Interviewer: The target is thiamine biosynthesis lipoprotein from Streptosporangiaceae: MAFPRFPGTTRVGRVLGLPLVVEARTALPARELGPLLNDAFRWLRRMEDAPDARLGEVLERLSRGLSTAGVVDHRVDAGNAVRVRGSARPGERWRIGVRDPRTGAVRKMLFAHDLAVATAGGLSSVESVTVVGPDLAAAEAHAGEIAAMPLLPARRYAARLGAEGPYQVLLVDAERRAVSTPGLARYAPTAWARRMAG

The starting nanobody, numbered sequentially like the target: QVQLVESGGGLVQAGGSLRLSCAASGSDFSINLMGWYRQAPGKQRELVAVISNDGSTVYADSVEGRSTISSDNAKNTVYLQLSSLKPEDTAVYYCNAQVSYDYGSGALDTYWGQGTQVTVSS

Here is the predicted structure of the unmutated complex.
């Protein structure tokens, strides 16, 4: 069995006016991958004219389309909305940086084979909220709702979301204090990786 | 394992031009994505322009129409031409590269240069 060649293909472009990076890890030859990505970005450009297009839905459809076309290992990254599937390398989870929406600085690194990550920020007592889970449209909707709440209701919503379903939350308040739901630990580095980095 | 060296910054009059260069060096690596970010005093570090290993490019709105990113893949070097410079372009410009190593299951890594100051006087 031959492993896919690295470094793979990286395509940049725009989605709904935002920068988009698509990282593809595939055994498809360049003559098949190139047109596939061209078609995907042409479809993205048409979405700019759709009056009710939402970033999370568009990126979720892009990710599913890539998988259906045989690009099963990929990352689509529009900054505050990221979708990953498969592996970054054989046996290696994708790395997803949770960023402060105001500064761009990485607050936390998540590791996953299949994850949607959405971050929203606001001017309220909730500085930023990151919601992670199986669907990017849903994660984005949850993040937007939490970011619009006062801190105490936001914390209650986040706690319920983390306890009841497959979504997990990292919430940062206006004093820059971070609270995460317990299930977020699933996406942390392994214990040995933390000791090596420490 | 990869070093990024920026050059081409300096002091320039408003309306002028600069060409920034960034060379990546190291062993047994390939560039996935390379480009430029900038950080002005009191502001966030922001994207300026990037070019990928398939030749696709993205520019920040603030520099689109007056900047050009290009690459010389044989030299692992990226160039950013900035023109019609404004005082608002004053910032430290950082080269950034996302690389993969050619040897088996090596990691994807992101590297930053030390930065080069661009100052645009009025």
């Amino acid at each position: 069995m031959a492993f896919p060649r690295f470094p793979g293909t990286t395509r940049v472009g725009r989605v709904l006016g935002l920068p988009l990076v698509v990282e593809a890890r595939t055994a498809l030859p360049a003559r098949e991958l190139g047109p596939l990505l061209n078609d995907a970005f042409r479809w993205l450009r048409r979405m700019e004219d759709a009056p009710d297009a939402r970033l999370g839905e568009v990126l979720e459809r892009l990710s599913r389309g890539l998988s259906t076309a045989g690009v099963v290992d990929h990352r689509v990254d529009a900054g505050n909305a990221v979708r990953v599937r498969g592996s970054a390398r054989p046996g290696e989870r994708w790395r997803i940086g949770v960023r402060d929406p105001r500064t761009g600085a990485v607050r936390k690194m998540l590791f996953a084979h299949d994850l949607a990550v959405a971050t929203a920020g606001g001017l309220s007592s909730v500085e930023s909220v990151t919601v992670v889970g199986p669907d990017l449209a849903a994660a984005e909707a949850h993040a937007g709702e939490i970011a619009a709440m006062p801190l105490l209701p936001a914390r209650r919503y986040a706690a319920r979301l983390g306890a009841e379903g497959p979504y997990q939350v990292l919430l940062v308040d206006a004093e820059r204090r971070a609270v995460s739901t317990p299930g977020l630990a699933r996406y942390a580095p392994t214990a040995w990786a933390r000791r090596m980095a420490g | 394992q990869v070093q990024l060296v920026e050059s081409g910054g300096g002091l320039v009059q408003a309306g002028g031009s600069l060409r920034l260069s960034c060379a990546a060096s190291g062993s047994d690596f390939s560039i996935n994505l390379m480009g430029w970010y900038r950080q002005a005093p009191g502001k966030q570090r922001e994207l300026v322009a990037v070019i990928s290993n398939d030749g696709s490019t993205v520019y920040a709105d603030s520099v689109e129409g007056r900047s050009t990113i290009s690459s010389d893949n044989a030299k692992n070097t990226v160039y950013l031409q900035l023109s019609s410079l404004k005082p608002e372009d004053t910032a430290v410009y950082y080269c950034n590269a996302q690389v993969s190593y050619d040897y088996g299951s090596g990691a994807l890594d992101t590297y930053w240069g030390q930065g080069t100051q661009v100052t645009v006087s009025s």

Designer: All structures and binding effects here are computed, not measured.

Interviewer: Does the binder gain or lose affinity with Ser56Asn + Gln98Leu?

Designer: It loses heavily in the prediction. Ser56 in CDR2 hydrogen-bonds to the target's Val12 backbone, and Gln98 in CDR3 to target Glu23. The candidate finds no reliable pose, and either swap could be responsible.

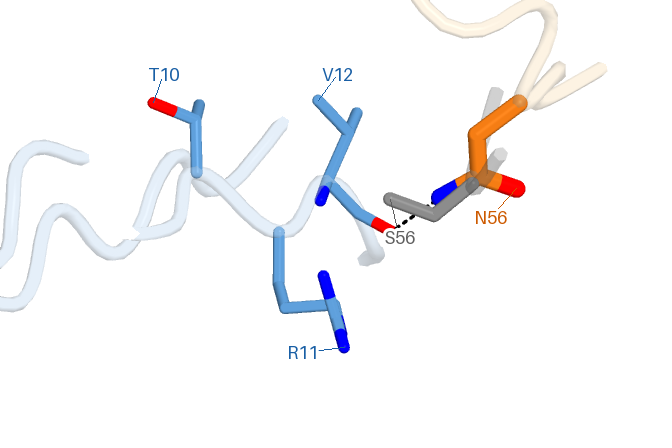
Ser56Asn beside target Thr10, Arg11 and Val12, with the old side chain gray, the new orange and the target blue. Throughout, dashed lines are the polar contacts of just the one model drawn; some don't hold up in repeat predictions, and the text doesn't count them.

Interviewer: Is the binder improved by Thr57Met + Gln98Lys?

Designer: It appears so, and this becomes the running best. Either residue at CDR2 position 57 only grazes target Val12. Lys98 gives up the bond to target Glu23 without finding a steady partner, though its charge may suit that acidic neighbor. Binder Ser30 gains a bond to target Arg5.

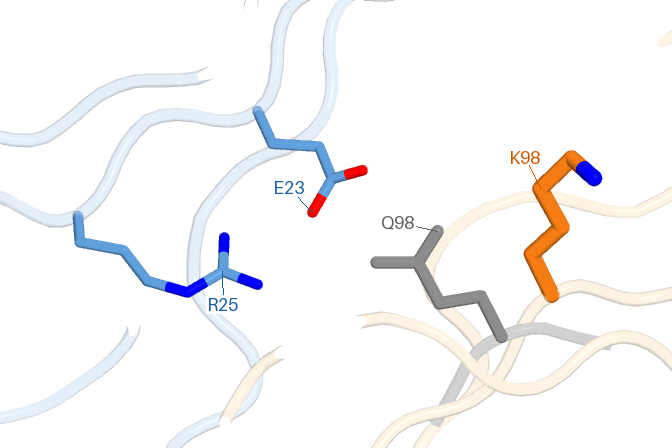
Gln98Lys near target Glu23 and Arg25.

Interviewer: Does Gly106Glu at least match the running best?

Designer: It is predicted to surpass it, and is kept. This CDR3 glycine only brushes the target, whereas glutamate lies against target Phe111 and Ala193. Binder Tyr101 and Ala107 gain backbone bonds to target Arg89 and Arg95, perhaps offsetting bonds lost elsewhere.

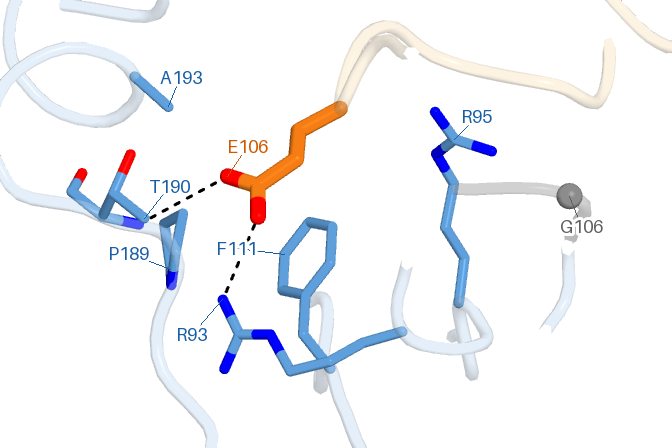
Gly106Glu among target Arg95, Phe111 and Ala193, with the old binder overlaid on the new pose.

Interviewer: Could Glu106Gly + Ala107Ser cost some grip?

Designer: No, the modelled grip tightens, and both swaps carry forward. The restored glycine trades glutamate's packing for a backbone bond to target Arg25. Ser107 rests on target Arg95 and bonds to its backbone through a hydroxyl that alanine lacks. Only Ser107 distinguishes this from the earlier Gly106 design, so it earns the credit for the net gain.

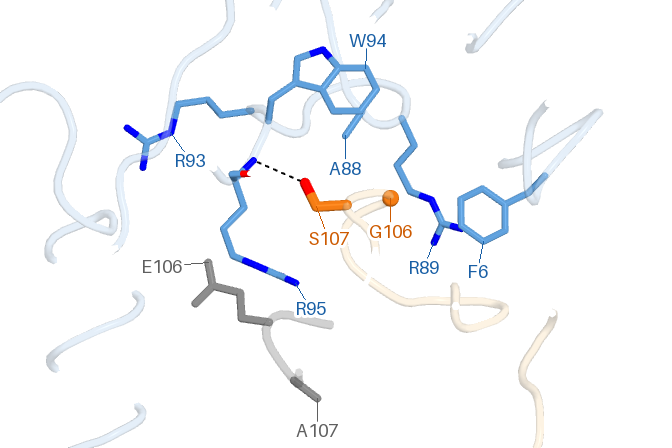
Glu106Gly + Ala107Ser near target Arg89, Trp94 and Arg95, with the old binder overlaid on the new pose.

Interviewer: Tell me whether Asn32Val + Tyr103Glu improves affinity.

Designer: No, predicted affinity drops sharply. Asn32 in CDR1 bonds to the target's Thr10 and Pro7 backbone, which valine's side chain cannot do. Tyr103 in CDR3 only skims target Phe3 and Arg89. No dependable pose emerges, and the swaps' effects cannot be separated.

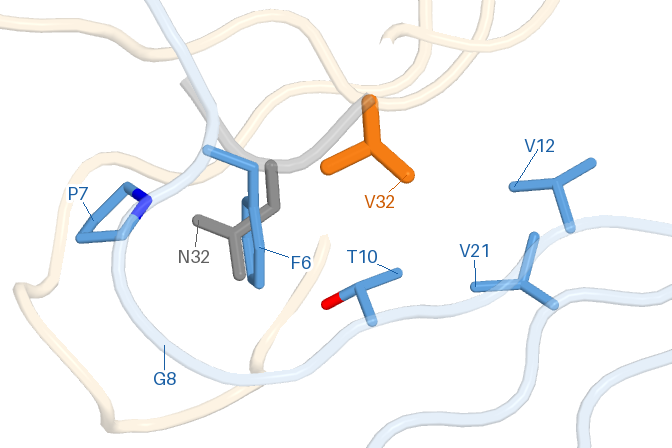
Asn32Val near target Pro7, Gly8 and Thr10.

Interviewer: Is affinity gained or lost with Met57Thr?

Designer: Neither; computed affinity is about the same, so Met57 stays. Both residues scarcely reach target Val12, which suggests that Lys98 supplied the earlier gain.

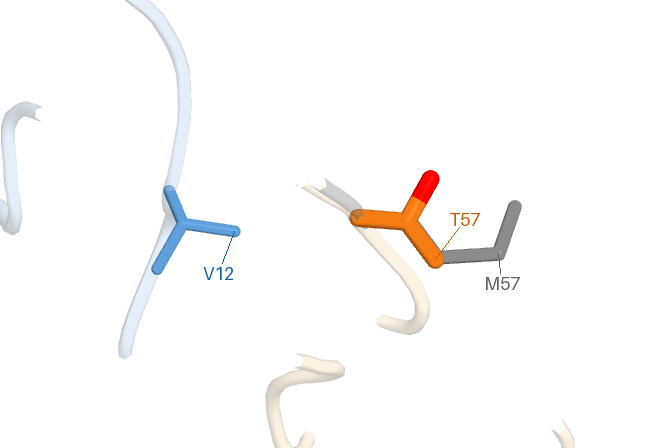
Met57Thr beside target Val12.

Interviewer: Does Val50Leu + Asp54Asn make a better binder?

Designer: It appears not; predicted binding worsens. In CDR2, leucine loses valine's snug fit against target Val12. Neutral asparagine still touches target Arg11, but forfeits aspartate's salt bridge there and its packing on target Thr9. Either loss could matter.

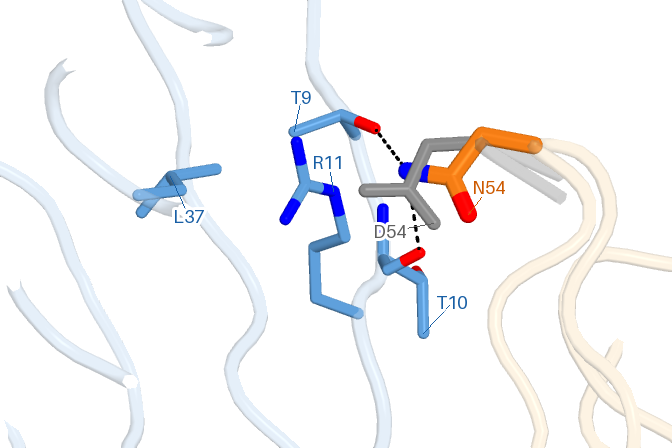
Asp54Asn near target Thr9 and Arg11.

Interviewer: Does Leu33Ile + Ser56Gly hold level with the running best?

Designer: No, it falls far short in the model. In CDR1, isoleucine keeps leucine's contacts with target Val12 and Val21 and adds Thr10. Glycine, lacking a hydroxyl, drops the bond to the target's Val12 backbone, and binder Ser52 lets go of target Thr10. I suspect the missing serine, though neither swap appears alone.

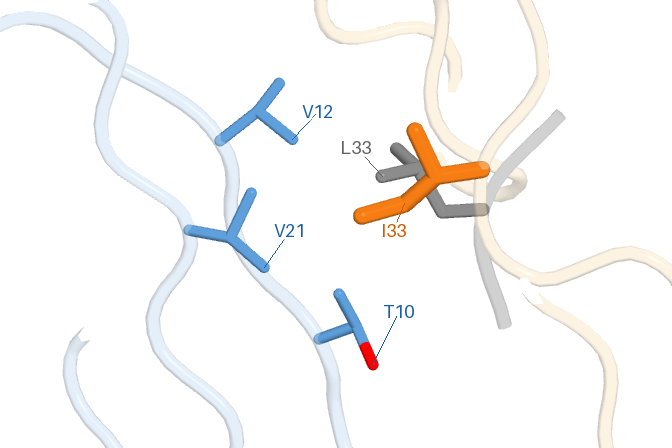
Leu33Ile against target Thr10, Val12 and Val21.

Interviewer: Might Ser52Val + Asp54Arg loosen the grip?

Designer: Yes, the predicted grip loosens greatly, leaving no trustworthy pose. Valine cannot replace the bond from CDR2's Ser52 to the target's Thr10 backbone. Arginine puts a positive charge where aspartate pairs with target Arg11, so repulsion is plausible.

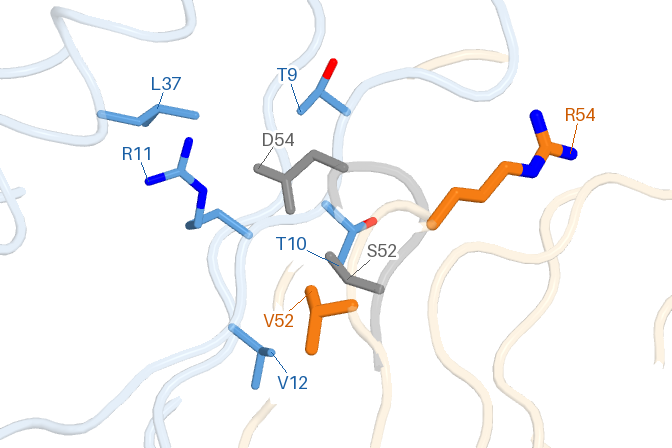
Ser52Val + Asp54Arg near target Thr10 and Arg11, with the candidate overlaid on the earlier pose.

Interviewer: Does affinity rise with Tyr101Trp + Ser105Trp?

Designer: No, modelled affinity is steady, and the running best stands. In CDR3, Trp105 spreads over target Arg5, Pro7 and Arg25, among others, and bonds to the target's Phe6 backbone, where serine makes little contact. But binder positions 101, 102 and 104 lose their backbone bonds to target Arg89. Gains and losses may cancel.

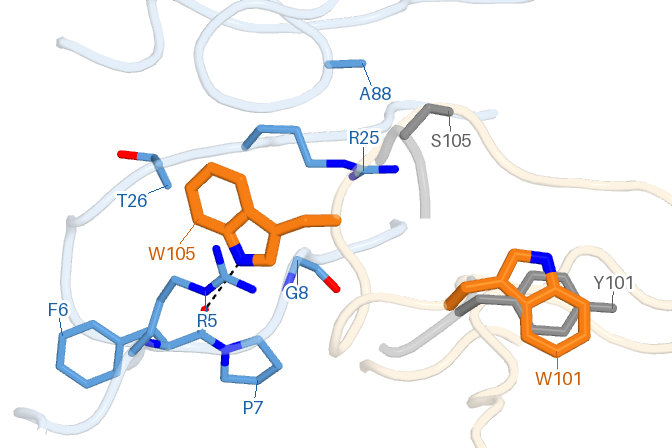
Tyr101Trp + Ser105Trp near target Arg5, Phe6, Pro7 and Arg25, with the old binder overlaid on the new pose.

Interviewer: Does Tyr101Gly gain or lose affinity?

Designer: It is predicted to lose. Glycine merely grazes target Arg5, and the backbone bonds from binder positions 101 and 102 to target Arg89 disappear. Tyrosine may help hold the loop in shape.

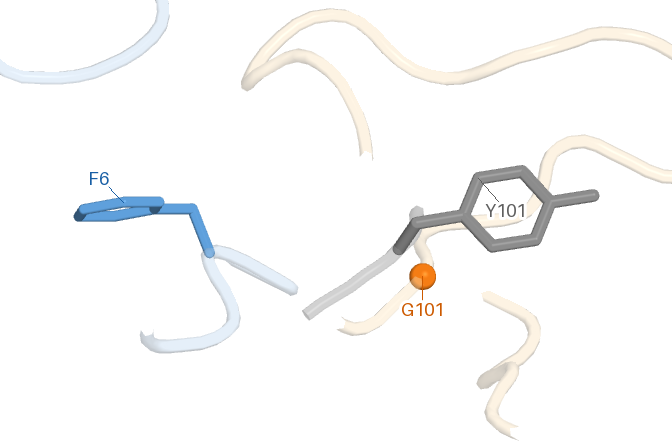
Tyr101Gly near target Phe6.

Interviewer: Is Ser107Gln + Leu108Gly an improvement?

Designer: It appears not; computed binding is far worse. Glutamine keeps serine's bond to target Arg95 and adds bonds to target Glu92 and Arg93. Glycine retains leucine's backbone bond to target Arg95 but not its packing on target Glu23. The pose shifts and binder Asn32 loses its bonds, which may outweigh the additions.

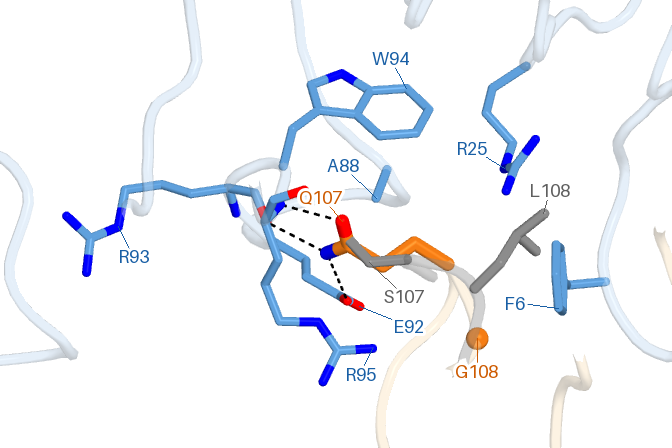
Ser107Gln + Leu108Gly near target Glu92, Arg93 and Arg95.

Interviewer: Is Tyr103Asp at least as good as the running best?

Designer: No, it is expected to fall short. Aspartate settles against target Arg5, a seemingly suitable partner, but binder Tyr101 and Asp102 lose their backbone bonds to target Arg89. Though tyrosine hardly touches the target, it may support the loop's arrangement.

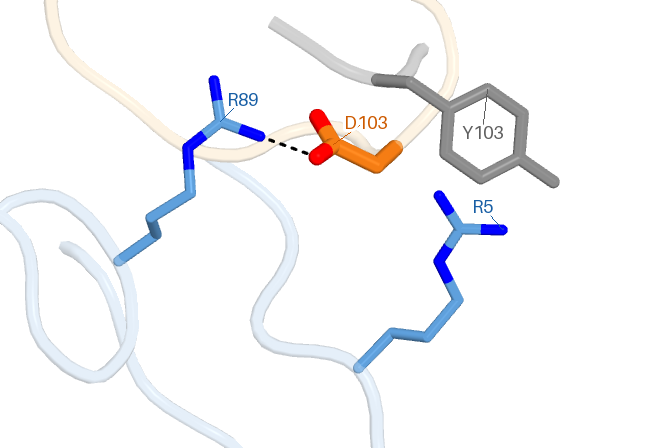
Tyr103Asp near target Arg5 and Arg89, with the old binder overlaid on the new pose.

Interviewer: Could Tyr101Arg + Leu108Phe weaken the hold?

Designer: Yes, greatly, by prediction. Arg101 loses the backbone bond to target Arg89 and finds no lasting partner. Phe108 still packs on target Glu23 and reaches Thr10, but loses the backbone bond to target Arg95. Two CDR3 anchors go together, so the blame is unclear.

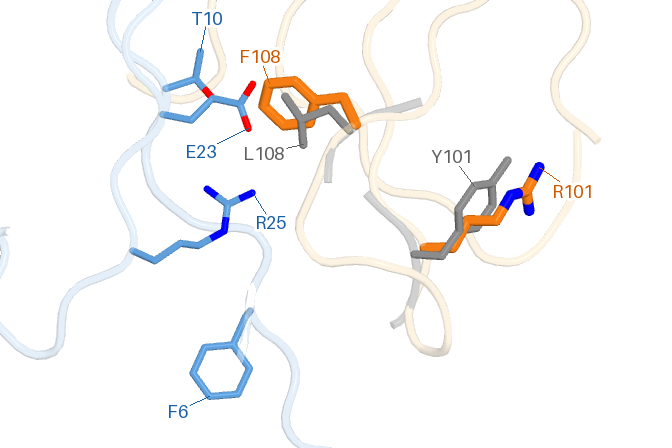
Tyr101Arg + Leu108Phe near target Phe6, Thr10 and Glu23.

Interviewer: Tell me whether Gly106Asp raises affinity.

Designer: No, modelled affinity plunges. Aspartate just brushes target Glu92, and the backbone bonds from binder position 106 to target Arg25 and from Gly104 to target Arg89 vanish. Glutamate helps here alongside binder Ala107, so charge alone is an unlikely cause. Perhaps the shorter side chain disturbs the loop without reaching replacement contacts.

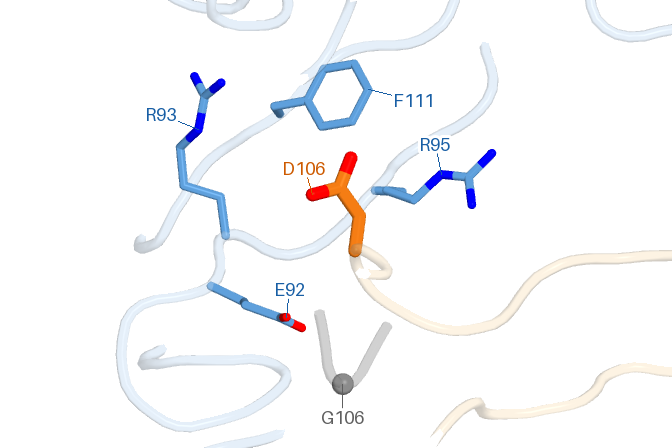
Gly106Asp near target Glu92, Arg95 and Phe111, with the old binder overlaid on the new pose.

Interviewer: Which way does affinity move with Asn32Tyr + Asp102Arg?

Designer: Down, in the prediction. Tyrosine trades asparagine's hydrogen bonds for packing on target Gly8 and Thr10. Arg102 loses the backbone bond to target Arg89, as does binder Tyr101, possibly because a positive charge fits poorly near that arginine.

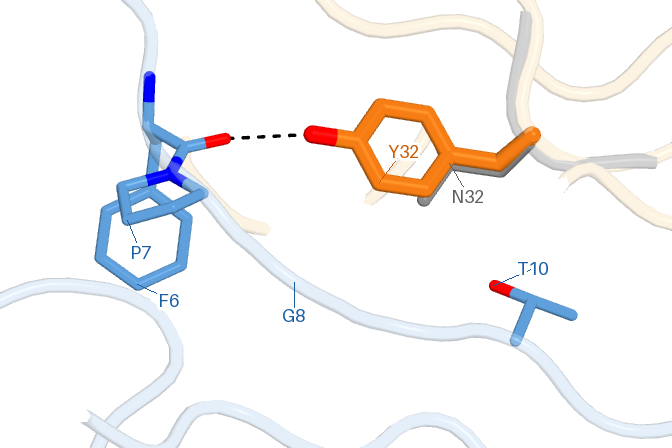
Asn32Tyr near target Pro7, Gly8 and Thr10.

Interviewer: Is the binder improved by Asn32Glu + Tyr59Phe?

Designer: It appears not; predicted binding worsens. Phe59 in CDR2 preserves the backbone bond to target Arg14. Glu32 bonds to target Thr9 and Thr10 and forms a salt bridge with target Arg25, but leaves the target's Pro7 backbone. The pose shifts and binder Asn53 loses its bond to target Gly8, so the new pairing may come at the expense of fit.

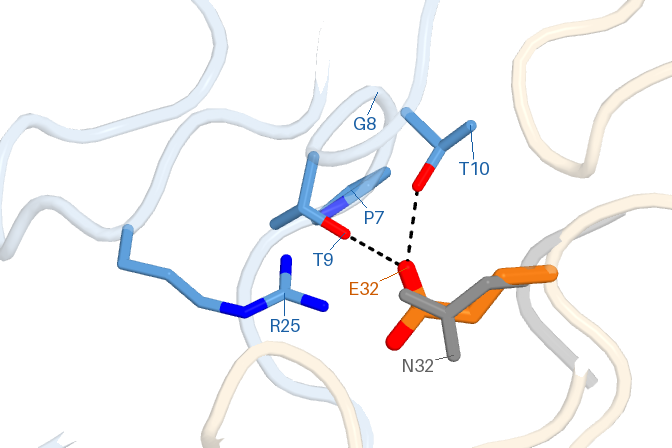
Asn32Glu near target Thr9, Thr10 and Arg25.

Interviewer: Which design is best overall?

Designer: The one carrying Thr57Met + Gln98Lys + Ala107Ser, predicted to bind far better than the start: QVQLVESGGGLVQAGGSLRLSCAASGSDFSINLMGWYRQAPGKQRELVAVISNDGSMVYADSVEGRSTISSDNAKNTVYLQLSSLKPEDTAVYYCNAKVSYDYGSGSLDTYWGQGTQVTVSS

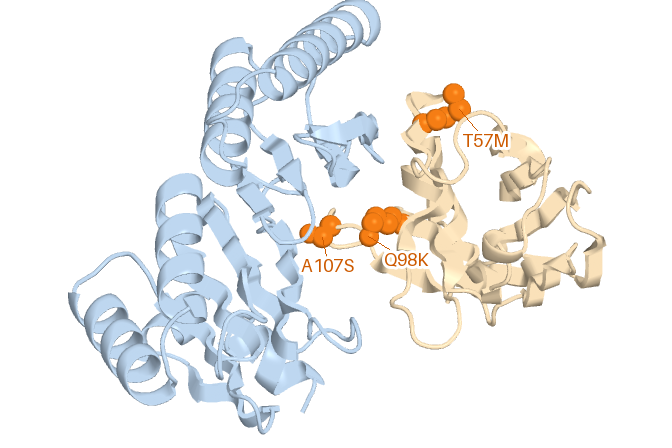
The final complex, with the target pale blue, the binder pale orange and side chains that differ from the start as orange spheres.

Interviewer: What does this target want from a binder?

Designer: The predictions favor small polar side chains along the target's Pro7 to Val12 stretch: binder Asn32, Ser52, Asn53 and Ser56 all bond to its backbone. Binder Asp54 supplies a negative charge for target Arg11, while Leu33, Val50 and Val58 give hydrophobic cover to target Val12. Much of this rests on contacts and paired swaps.

In CDR3, they favor Lys98, a hydroxyl at 107, Leu108 against target Glu23 and acidic Asp109 for target Arg95. Keeping Tyr101, Tyr103 and Gly106 seems to preserve backbone bonds to target Arg89 and Arg25. Position 57 takes threonine or methionine.

They discourage removing CDR2's hydroxyls or its charge at 54, putting aspartate at 103 or 106, and adding contacts that displace the existing hydrogen bonds.